# Design review: a minibinder against Flavobacteriales shikimate kinase

The target was shikimate kinase from Flavobacteriales, an enzyme of the pathway that supplies aromatic amino acids. The site was a largely helical surface, bordered by strand residues and a short loop.

Target sequence: MKIVLVGYMGSGKTTVGKELSKYLGFRFLDLDAYIEEKTGMKIAAIFKEKGELFFRKLEHQYLSEVLEKNSEIILSTGGGTPCYSGNMEVISRLTENVFYLRVSIPELVKRLSKEKEHRPLIAHIEEADLPEFFGKHLFERSPFYSLAAHTIASDGAPQDIALKIKSLLR

Starting 67-residue minibinder: HLSLKEVRRLFFVQFYELQKENMENEDFKKFQISILALYRSGASISTLYRVFKKFKKSVYKKYGKKR

Backbone model:
Amino acid sequence: MKIVLVGYMGSGKTTVGKELSKYLGFRFLDLDAYIEEKTGMKIAAIFKEKGELFFRKLEHQYLSEVLEKNSEIILSTGGGTPCYSGNMEVISRLTENVFYLRVSIPELVKRLSKEKEHRPLIAHIEEADLPEFFGKHLFERSPFYSLAAHTIASDGAPQDIALKIKSLLR
Amino acid sequence: HLSLKEVRRLFFVQFYELQKENMENEDFKKFQISILALYRSGASISTLYRVFKKFKKSVYKKYGKKR
């Protein structure tokens, strides 16, 4: 059984995925962390030195590799992963257990404003302008997230969300 | 009398909120594809907001206003 979590930054994919791993005993893997481990480069450095097109090819290759080589896994994708390279089609072909973790904009502001300075994408955006920024970015990305077989509200506690996902596994 | 900045904020935030209520609605799914295409073709935020308000009113008439 392969389980794939998709969603925007701050949606709790890693936290929920780790809780789900505890309940199921499955390996948890973060795709961005896997790419960094395999290349020896941070994602930001790959973008800067090799470019976005190179990164998206690498992302597609490692996504496919991880899902093909692991019969029992919980995979968290990057926020952009579903939006590129036909990656949602690859995922959906390999498993029905695809979950979009959807978080409200007020909750995103709450979660991300605490660590804003450590997130280059939003570091220089005034907190009052974060709702519009998230709304615009989600307007562009959520059509891809919505291709997931399941949409789960992820505003709540990671433990409760993981149990909800467990109840929906096929 | 809403400023352009206020219209932009309302459009993007309210669109995402409506999506939550309409994740399984085929009319919303079609609209989402259409309005994203309109956005990418360079439509003004005022146009996007006007189209969205019309669609939202349609959704409430069909699914939400009668009990």

On the target, the site ran from Asp129 to Ser146, taking in the hydrophobic Leu138 and Phe139, and extended to Thr151 and the stretch from Tyr100 to Pro106. The binder met it with two helices and the loop between them. All structures and outcomes here were predicted by computation, and none was measured. Each variant was made from the working design, the best so far, and compared with it.

## 1. Lys5Asn, Arg9Leu and Phe11Ala

In the binder's first helix, Lys5 formed a salt bridge with target Asp129, Arg9 lay against target Glu132, and Phe11 against target Phe139. The modelled interface deteriorated sharply, and the variant could not be placed reliably. Removing positive charges near acidic residues and shrinking an aromatic contact could both have contributed.

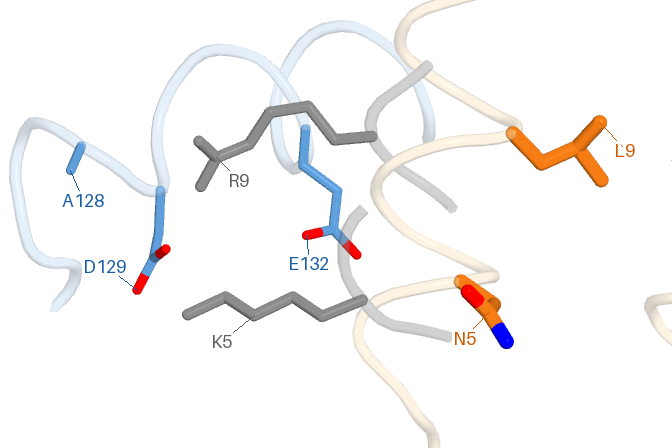
Arg9Leu and Lys5Asn overlaid on the earlier pose, with old side chains gray, new ones orange, and target Asp129 and Glu132 blue. Dashes in these pictures mark polar contacts in a single prediction; the text goes by what most predictions agree on, which may be fewer bonds.

## 2. Tyr16Gln and Leu36Met

Binder Tyr16, in the first helix, touched target Arg102, Ser104, Ile105 and Leu138 and hydrogen-bonded to the Val103 backbone. Leu36, in the second, rested on target Phe139. With both replaced, the modelled interface deteriorated. Met36 reached further, to target Glu140 and Pro143, while Gln16 bonded to Arg102 but lost Val103 and Ser104, the likelier cost.

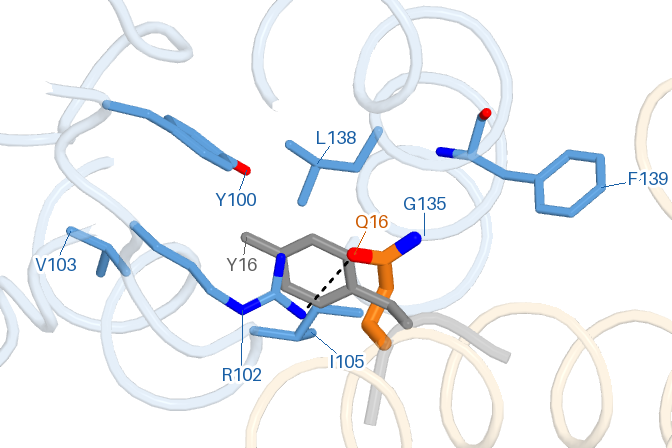
Tyr16Gln among target Arg102, Val103, Ile105 and Leu138.

## 3. Glu17Leu, Gln19Asn and Arg40Tyr

Binder Gln19 hydrogen-bonded to target Ser142 and Ser146, while Glu17 and Arg40 only grazed target Arg102 and Glu140, respectively. A large deterioration of the modelled interface followed, leaving no dependable binding geometry. The shorter asparagine may have missed the serines, although its effect was not isolated.

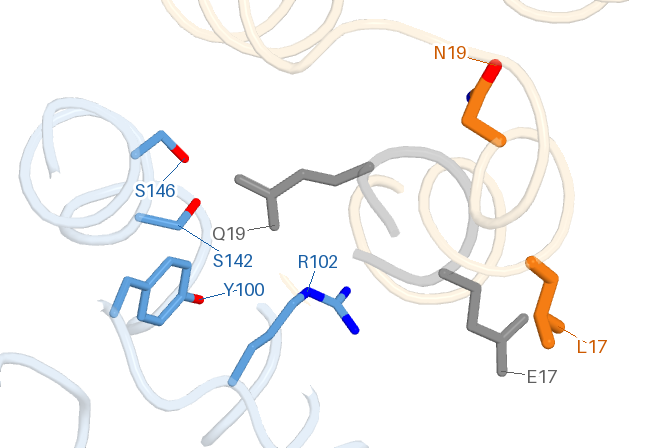
Gln19Asn and Glu17Leu overlaid on the earlier pose, near target Arg102, Ser142 and Ser146.

## 4. Glu17Lys, Gln19Trp and Tyr39Pro

This variant replaced the binder's peripheral Glu17, its serine-bonding Gln19, and Tyr39, which touched target Phe139 and hydrogen-bonded to Glu140. The modelled interface deteriorated severely, and the binder's position became uncertain. Proline removed the phenol group and may have disrupted the second helix, though the other substitutions could share the blame.

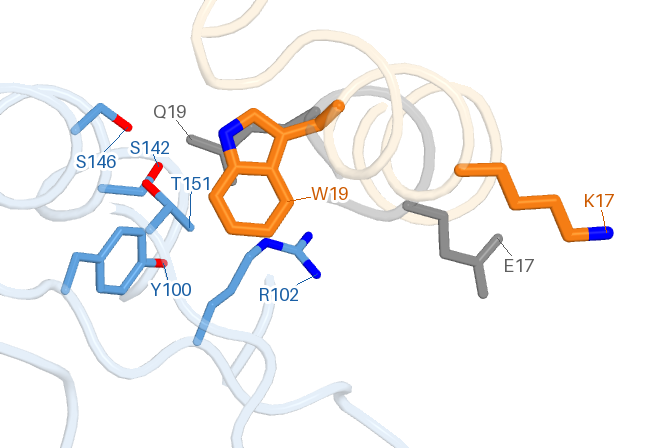
Gln19Trp and Glu17Lys overlaid on the earlier pose, near target Tyr100, Arg102 and Ser142.

## 5. Tyr16Glu

Binder Tyr16 alone was changed, where its ring met target Ile105, Leu138 and the Val103–Ser104 loop. The modelled interface deteriorated. Glu16 gained a salt bridge with target Arg102 and still touched Ile105, but lost Val103, Ser104 and Leu138. Charge pairing apparently could not replace the ring's packing and hydrogen bond.

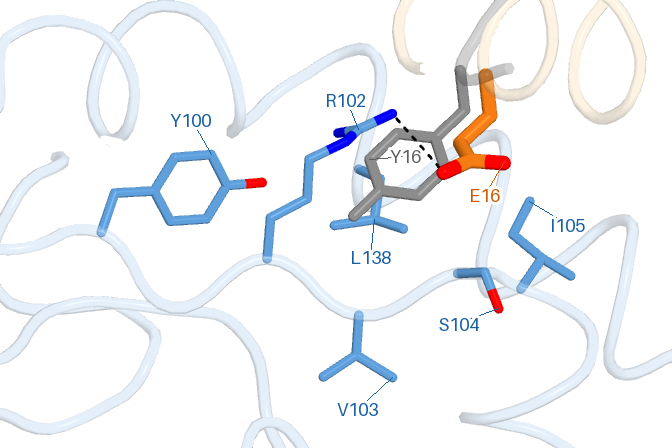
Tyr16Glu beside target Arg102, Val103, Ile105 and Leu138.

## 6. Arg8Glu, Phe15Val and Gln19Arg

Along the binder's first helix, Arg8 made a salt bridge with target Glu132, Phe15 contacted target Phe139, and Gln19 bonded to the two target serines. Here the modelled interface deteriorated greatly. Val15 still reached Phe139, but Glu8 held no lasting contact and Arg19 merely brushed Ser146. Repulsion from Glu132 and lost hydrogen bonds were both plausible causes.

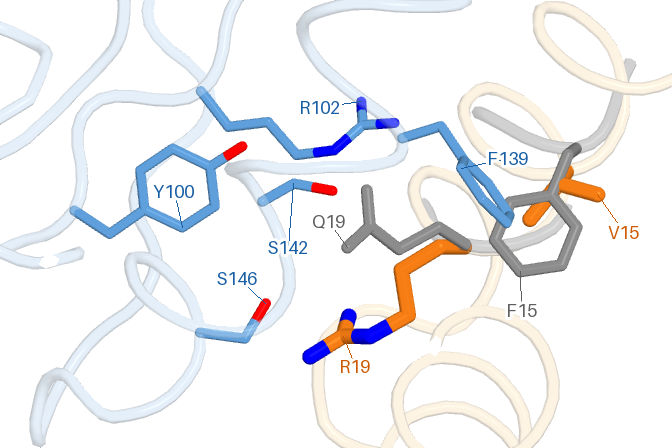
Gln19Arg and Phe15Val with target Phe139, Ser142 and Ser146.

## 7. Arg9His and Tyr16Met

Binder Arg9 lay along target Glu132, and Tyr16 bonded to the target's Val103 backbone. Replacing them made the modelled interface deteriorate markedly. His9 scarcely reached target Pro131 and Glu132. Met16 contacted target Ile105, Gly135 and Leu138 but not Val103, suggesting that hydrophobic contact alone was insufficient, though histidine may also have hurt.

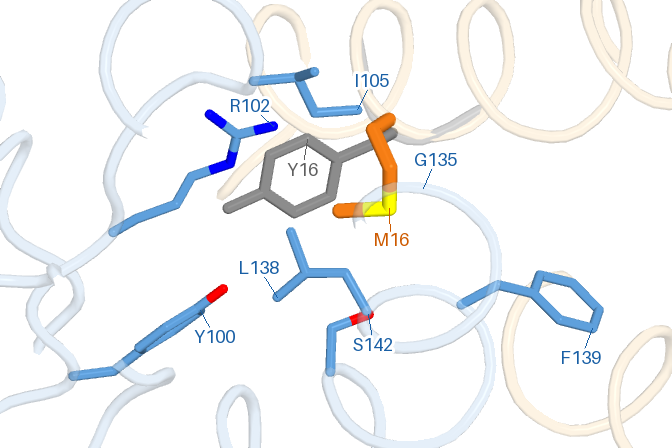
Tyr16Met among target Ile105, Gly135 and Leu138.

## 8. Leu36Gln

Leu36, in the binder's second helix, sat against target Phe139. With glutamine there, the modelled interface improved, and this became the working design. Gln36 kept that contact, touched target Pro143 and hydrogen-bonded to the Phe139 backbone. That bond, impossible for a leucine side chain, probably helped in this background, even as binder Met23 left target Tyr100 and binder Gln32 left Pro143.

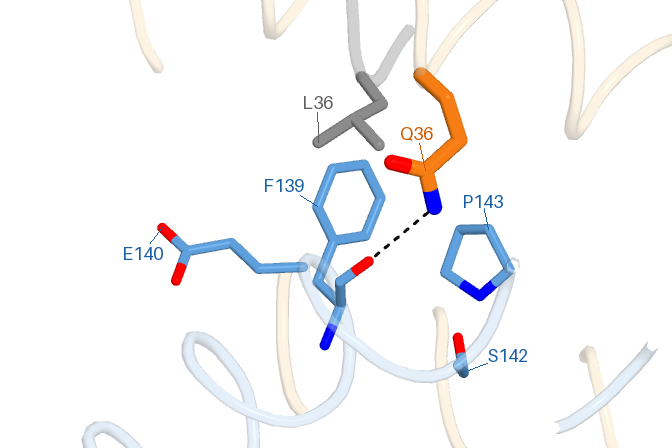
Leu36Gln beside target Phe139 and Pro143.

## 9. Tyr16Trp and Gln19Glu

In the working design, Tyr16 hydrogen-bonded to target Val103, and Gln19 to target Ser142. The modelled interface deteriorated steeply. Trp16 reached Ser142 but lost Val103 and Ser104, while Glu19 traded its serine bond for a salt bridge with target Arg102. The new contacts seemed poor substitutes for the original hydrogen bonds.

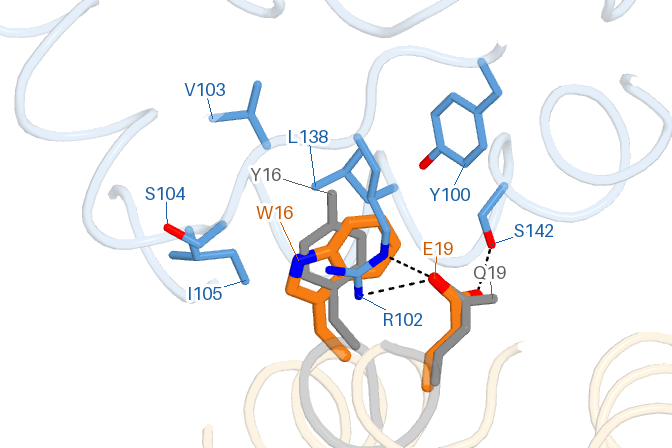
Tyr16Trp and Gln19Glu with target Arg102, Val103 and Ser142.

## 10. Val13Phe and Tyr16Trp

Binder Val13 touched target Ile105 and Pro131, a helical turn from Tyr16 and its bond to target Val103. Enlarging both brought a large deterioration of the modelled interface. Phe13 found no stable contact, Trp16 lacked the Val103 bond, and binder Gln19 switched from target Ser142 to Arg102. The added bulk may have shifted the helix, and new salt bridges from binder Arg9 to target Asp129 and Glu132 did not compensate.

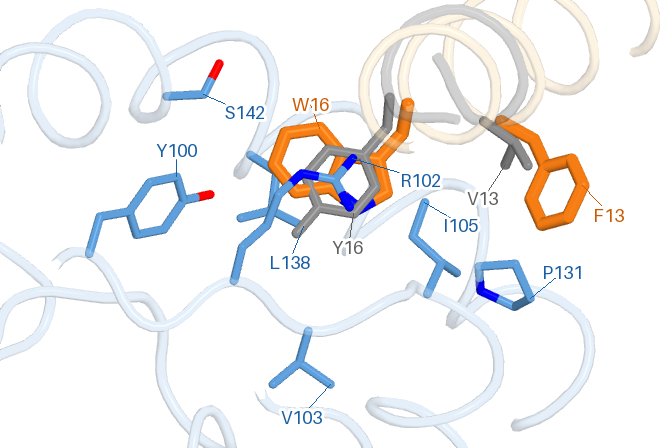
Tyr16Trp and Val13Phe near target Ile105, Pro131 and Leu138.

## 11. Gln19Met and Lys20Met

Binder Gln19 bonded to target Ser142, and Lys20 leaned on target Arg102. With two methionines, the modelled interface deteriorated. Met20 spread across target Arg102, Val103 and Ser104, but Met19 only skimmed Arg102. Losing the serine bond probably mattered, although binder Tyr16 also lost its backbone bond to Arg102, and binder Met23 its contact with target Thr151.

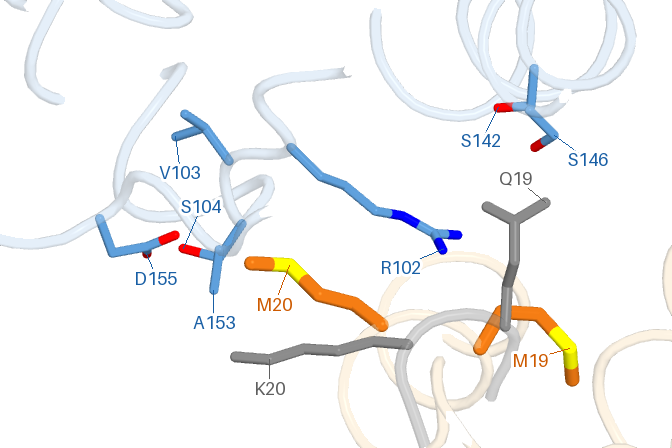
Lys20Met and Gln19Met with target Arg102, Ser104 and Ser142.

## 12. Val13Ile and Tyr16Phe

These substitutions enlarged binder Val13, next to target Ile105 and Pro131, and removed the Tyr16 hydroxyl that bonded to target Val103. The modelled interface deteriorated. Ile13 retained only Pro131, while Phe16 kept target Arg102, Ile105 and Leu138 but lost Val103 and Ser104. This pointed to a role for the hydroxyl without isolating it.

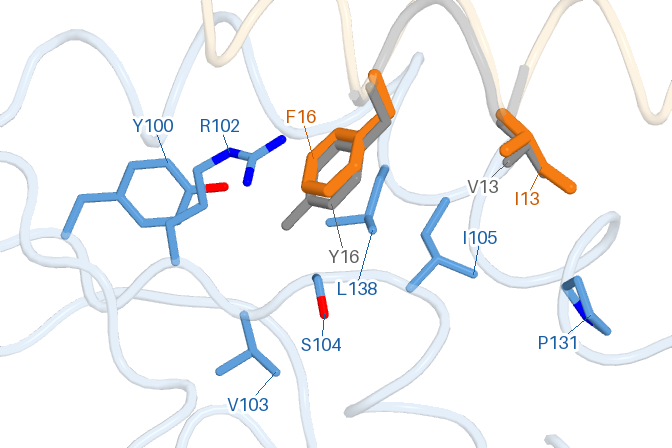
Tyr16Phe and Val13Ile with target Val103, Ile105 and Pro131.

## 13. Ala37Lys and Arg40Tyr

Neither Ala37 nor Arg40, in the binder's second helix, consistently touched the target in the working design. The modelled interface improved, and both substitutions were carried forward. Lys37 made no lasting contact, Tyr40 only grazed target Glu140, binder Gln36 lost target Pro143, and binder Lys20 came near the like-charged target Arg102. The contacts did not explain the gain.

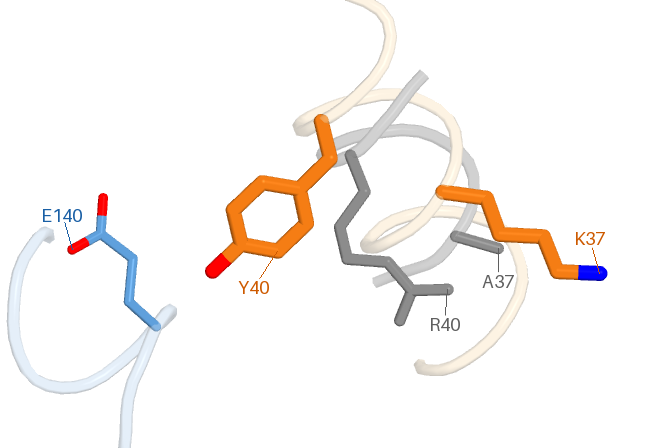
Arg40Tyr and Ala37Lys with target Glu140.

## 14. Glu24Asp

Glu24, in the binder's loop, had no persistent target contact. Shortening it left the modelled interface essentially unchanged, and the substitution was not kept. Asp24 also stayed clear of the target, so the same charge on a shorter side chain presumably mattered little.

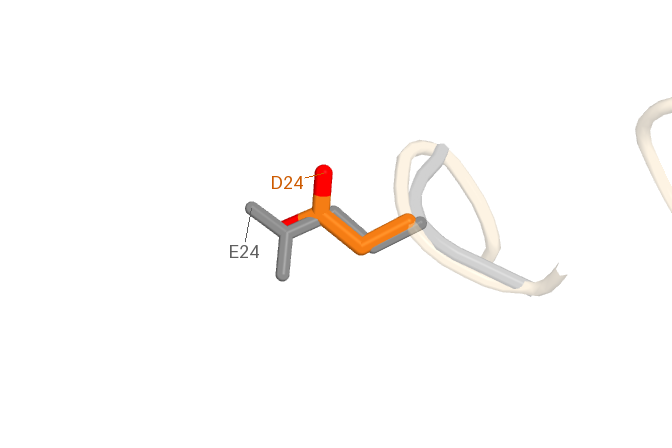
Glu24Asp, with no target residue close enough to draw.

## 15. Phe15Tyr, Gln19Tyr and Asn22Tyr

Binder Phe15 contacted target Phe139, Gln19 bonded to target Ser142, and Asn22 had no regular partner on the target. The modelled interface improved, and all three tyrosines entered the working design.

Tyr15 stayed on Phe139 and Tyr22 remained free. Tyr19 lay against target Tyr100 and Ser142, hydrogen-bonding to the Ser142 backbone and to Ser146. Binder Met23 gained Tyr100 and Ser146, and the backbone bond to target Arg102 passed from binder Tyr16 to Lys20. Tyr19, combining ring packing with polar bonds, offered a plausible explanation, but the gain belonged to the set.

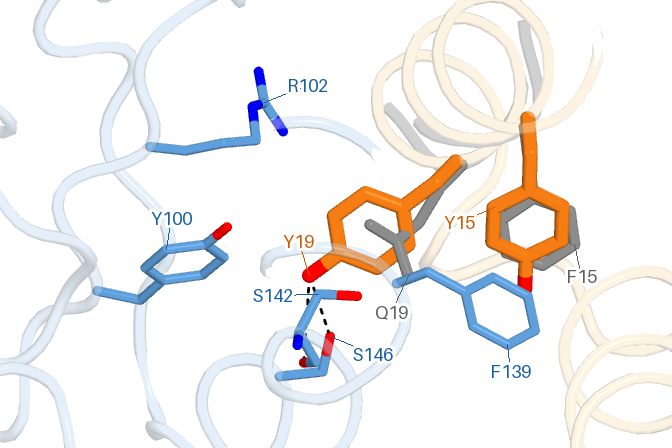
Gln19Tyr and Phe15Tyr with target Tyr100, Phe139, Ser142 and Ser146.

## 16. Phe12Trp and Tyr19Ser

Binder Phe12 lay over target Gly135, Lys136 and Phe139, while Tyr19 spanned target Tyr100 and both serines. The modelled interface deteriorated drastically, with no trustworthy placement of the binder. Tryptophan may have crowded the target helix, and serine was probably too short to preserve the tyrosine's contacts.

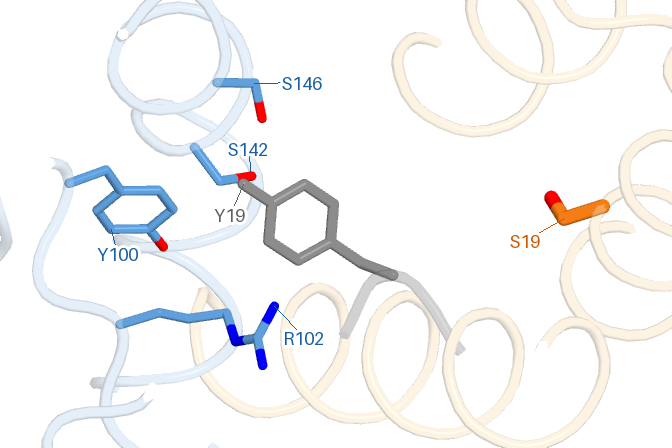
Tyr19Ser overlaid on the earlier pose, near target Tyr100, Ser142 and Ser146.

## 17. Lys20Glu and Gln36Leu

Binder Lys20 touched target Arg102 and Ser104, with a backbone bond to the former, and Gln36 bonded to the target's Phe139 backbone. The modelled interface held roughly level, so the working design stood. Both new residues kept the packing but lost those bonds. New contacts, from binder Met23 to Arg102 and from binder Gln32 to target Ser142, may have offset the losses.

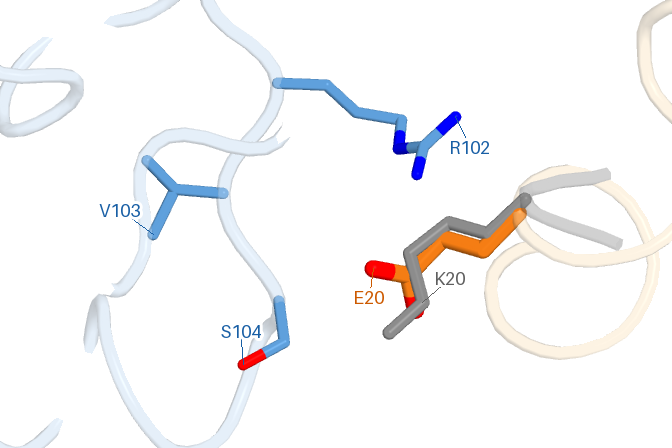
Lys20Glu beside target Arg102, Val103 and Ser104.

## The resulting design

Variant 15 was the best overall, with a modelled interface greatly improved over the start. It carried Phe15Tyr, Gln19Tyr, Asn22Tyr, Leu36Gln, Ala37Lys and Arg40Tyr, and its interface was predicted with confidence.

Final sequence: HLSLKEVRRLFFVQYYELYKEYMENEDFKKFQISIQKLYYSGASISTLYRVFKKFKKSVYKKYGKKR

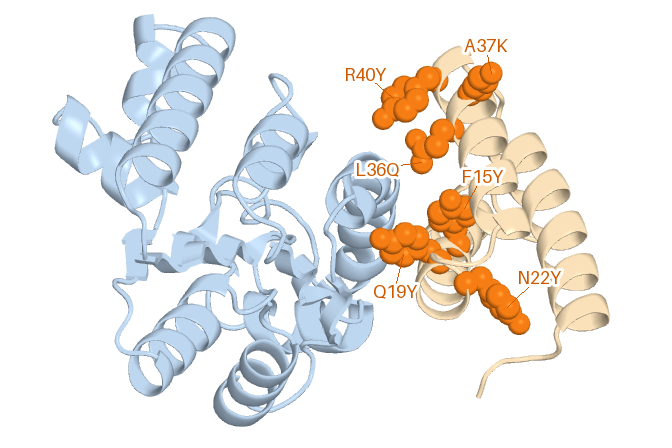
The final complex, with the target pale blue, the binder pale orange and side chains that differ from the start as orange spheres.

## What this target wants from a binder

The predictions favored tyrosine at binder position 16, with its ring against target Ile105 and Leu138 and its hydroxyl at the Val103 backbone. Every variant replacing it fared worse, though only glutamate was tested alone. At position 19 they favored a side chain that hydrogen-bonded to target Ser142: glutamine or, in the best design, tyrosine, which also reached Tyr100.

Target Phe139 was surrounded by binder Phe11, Phe12, Tyr15, Ile35 and Tyr39, suggesting a preference for aromatic and hydrophobic cover. Binder Gln36 added a bond to its backbone and helped alone, although leucine was tolerated later alongside Lys20Glu. Binder Lys5, Arg8 and Arg9 supplied positive charge opposite target Asp129 and Glu132.

The predictions disfavored variants that removed those charges, shrank the aromatics at positions 11 or 15, enlarged positions 12 or 13, or put proline at 39, though each warning came from combined substitutions. Salt bridges to target Arg102 did not rescue variants that gave up the hydrogen bonds to Val103 or Ser142.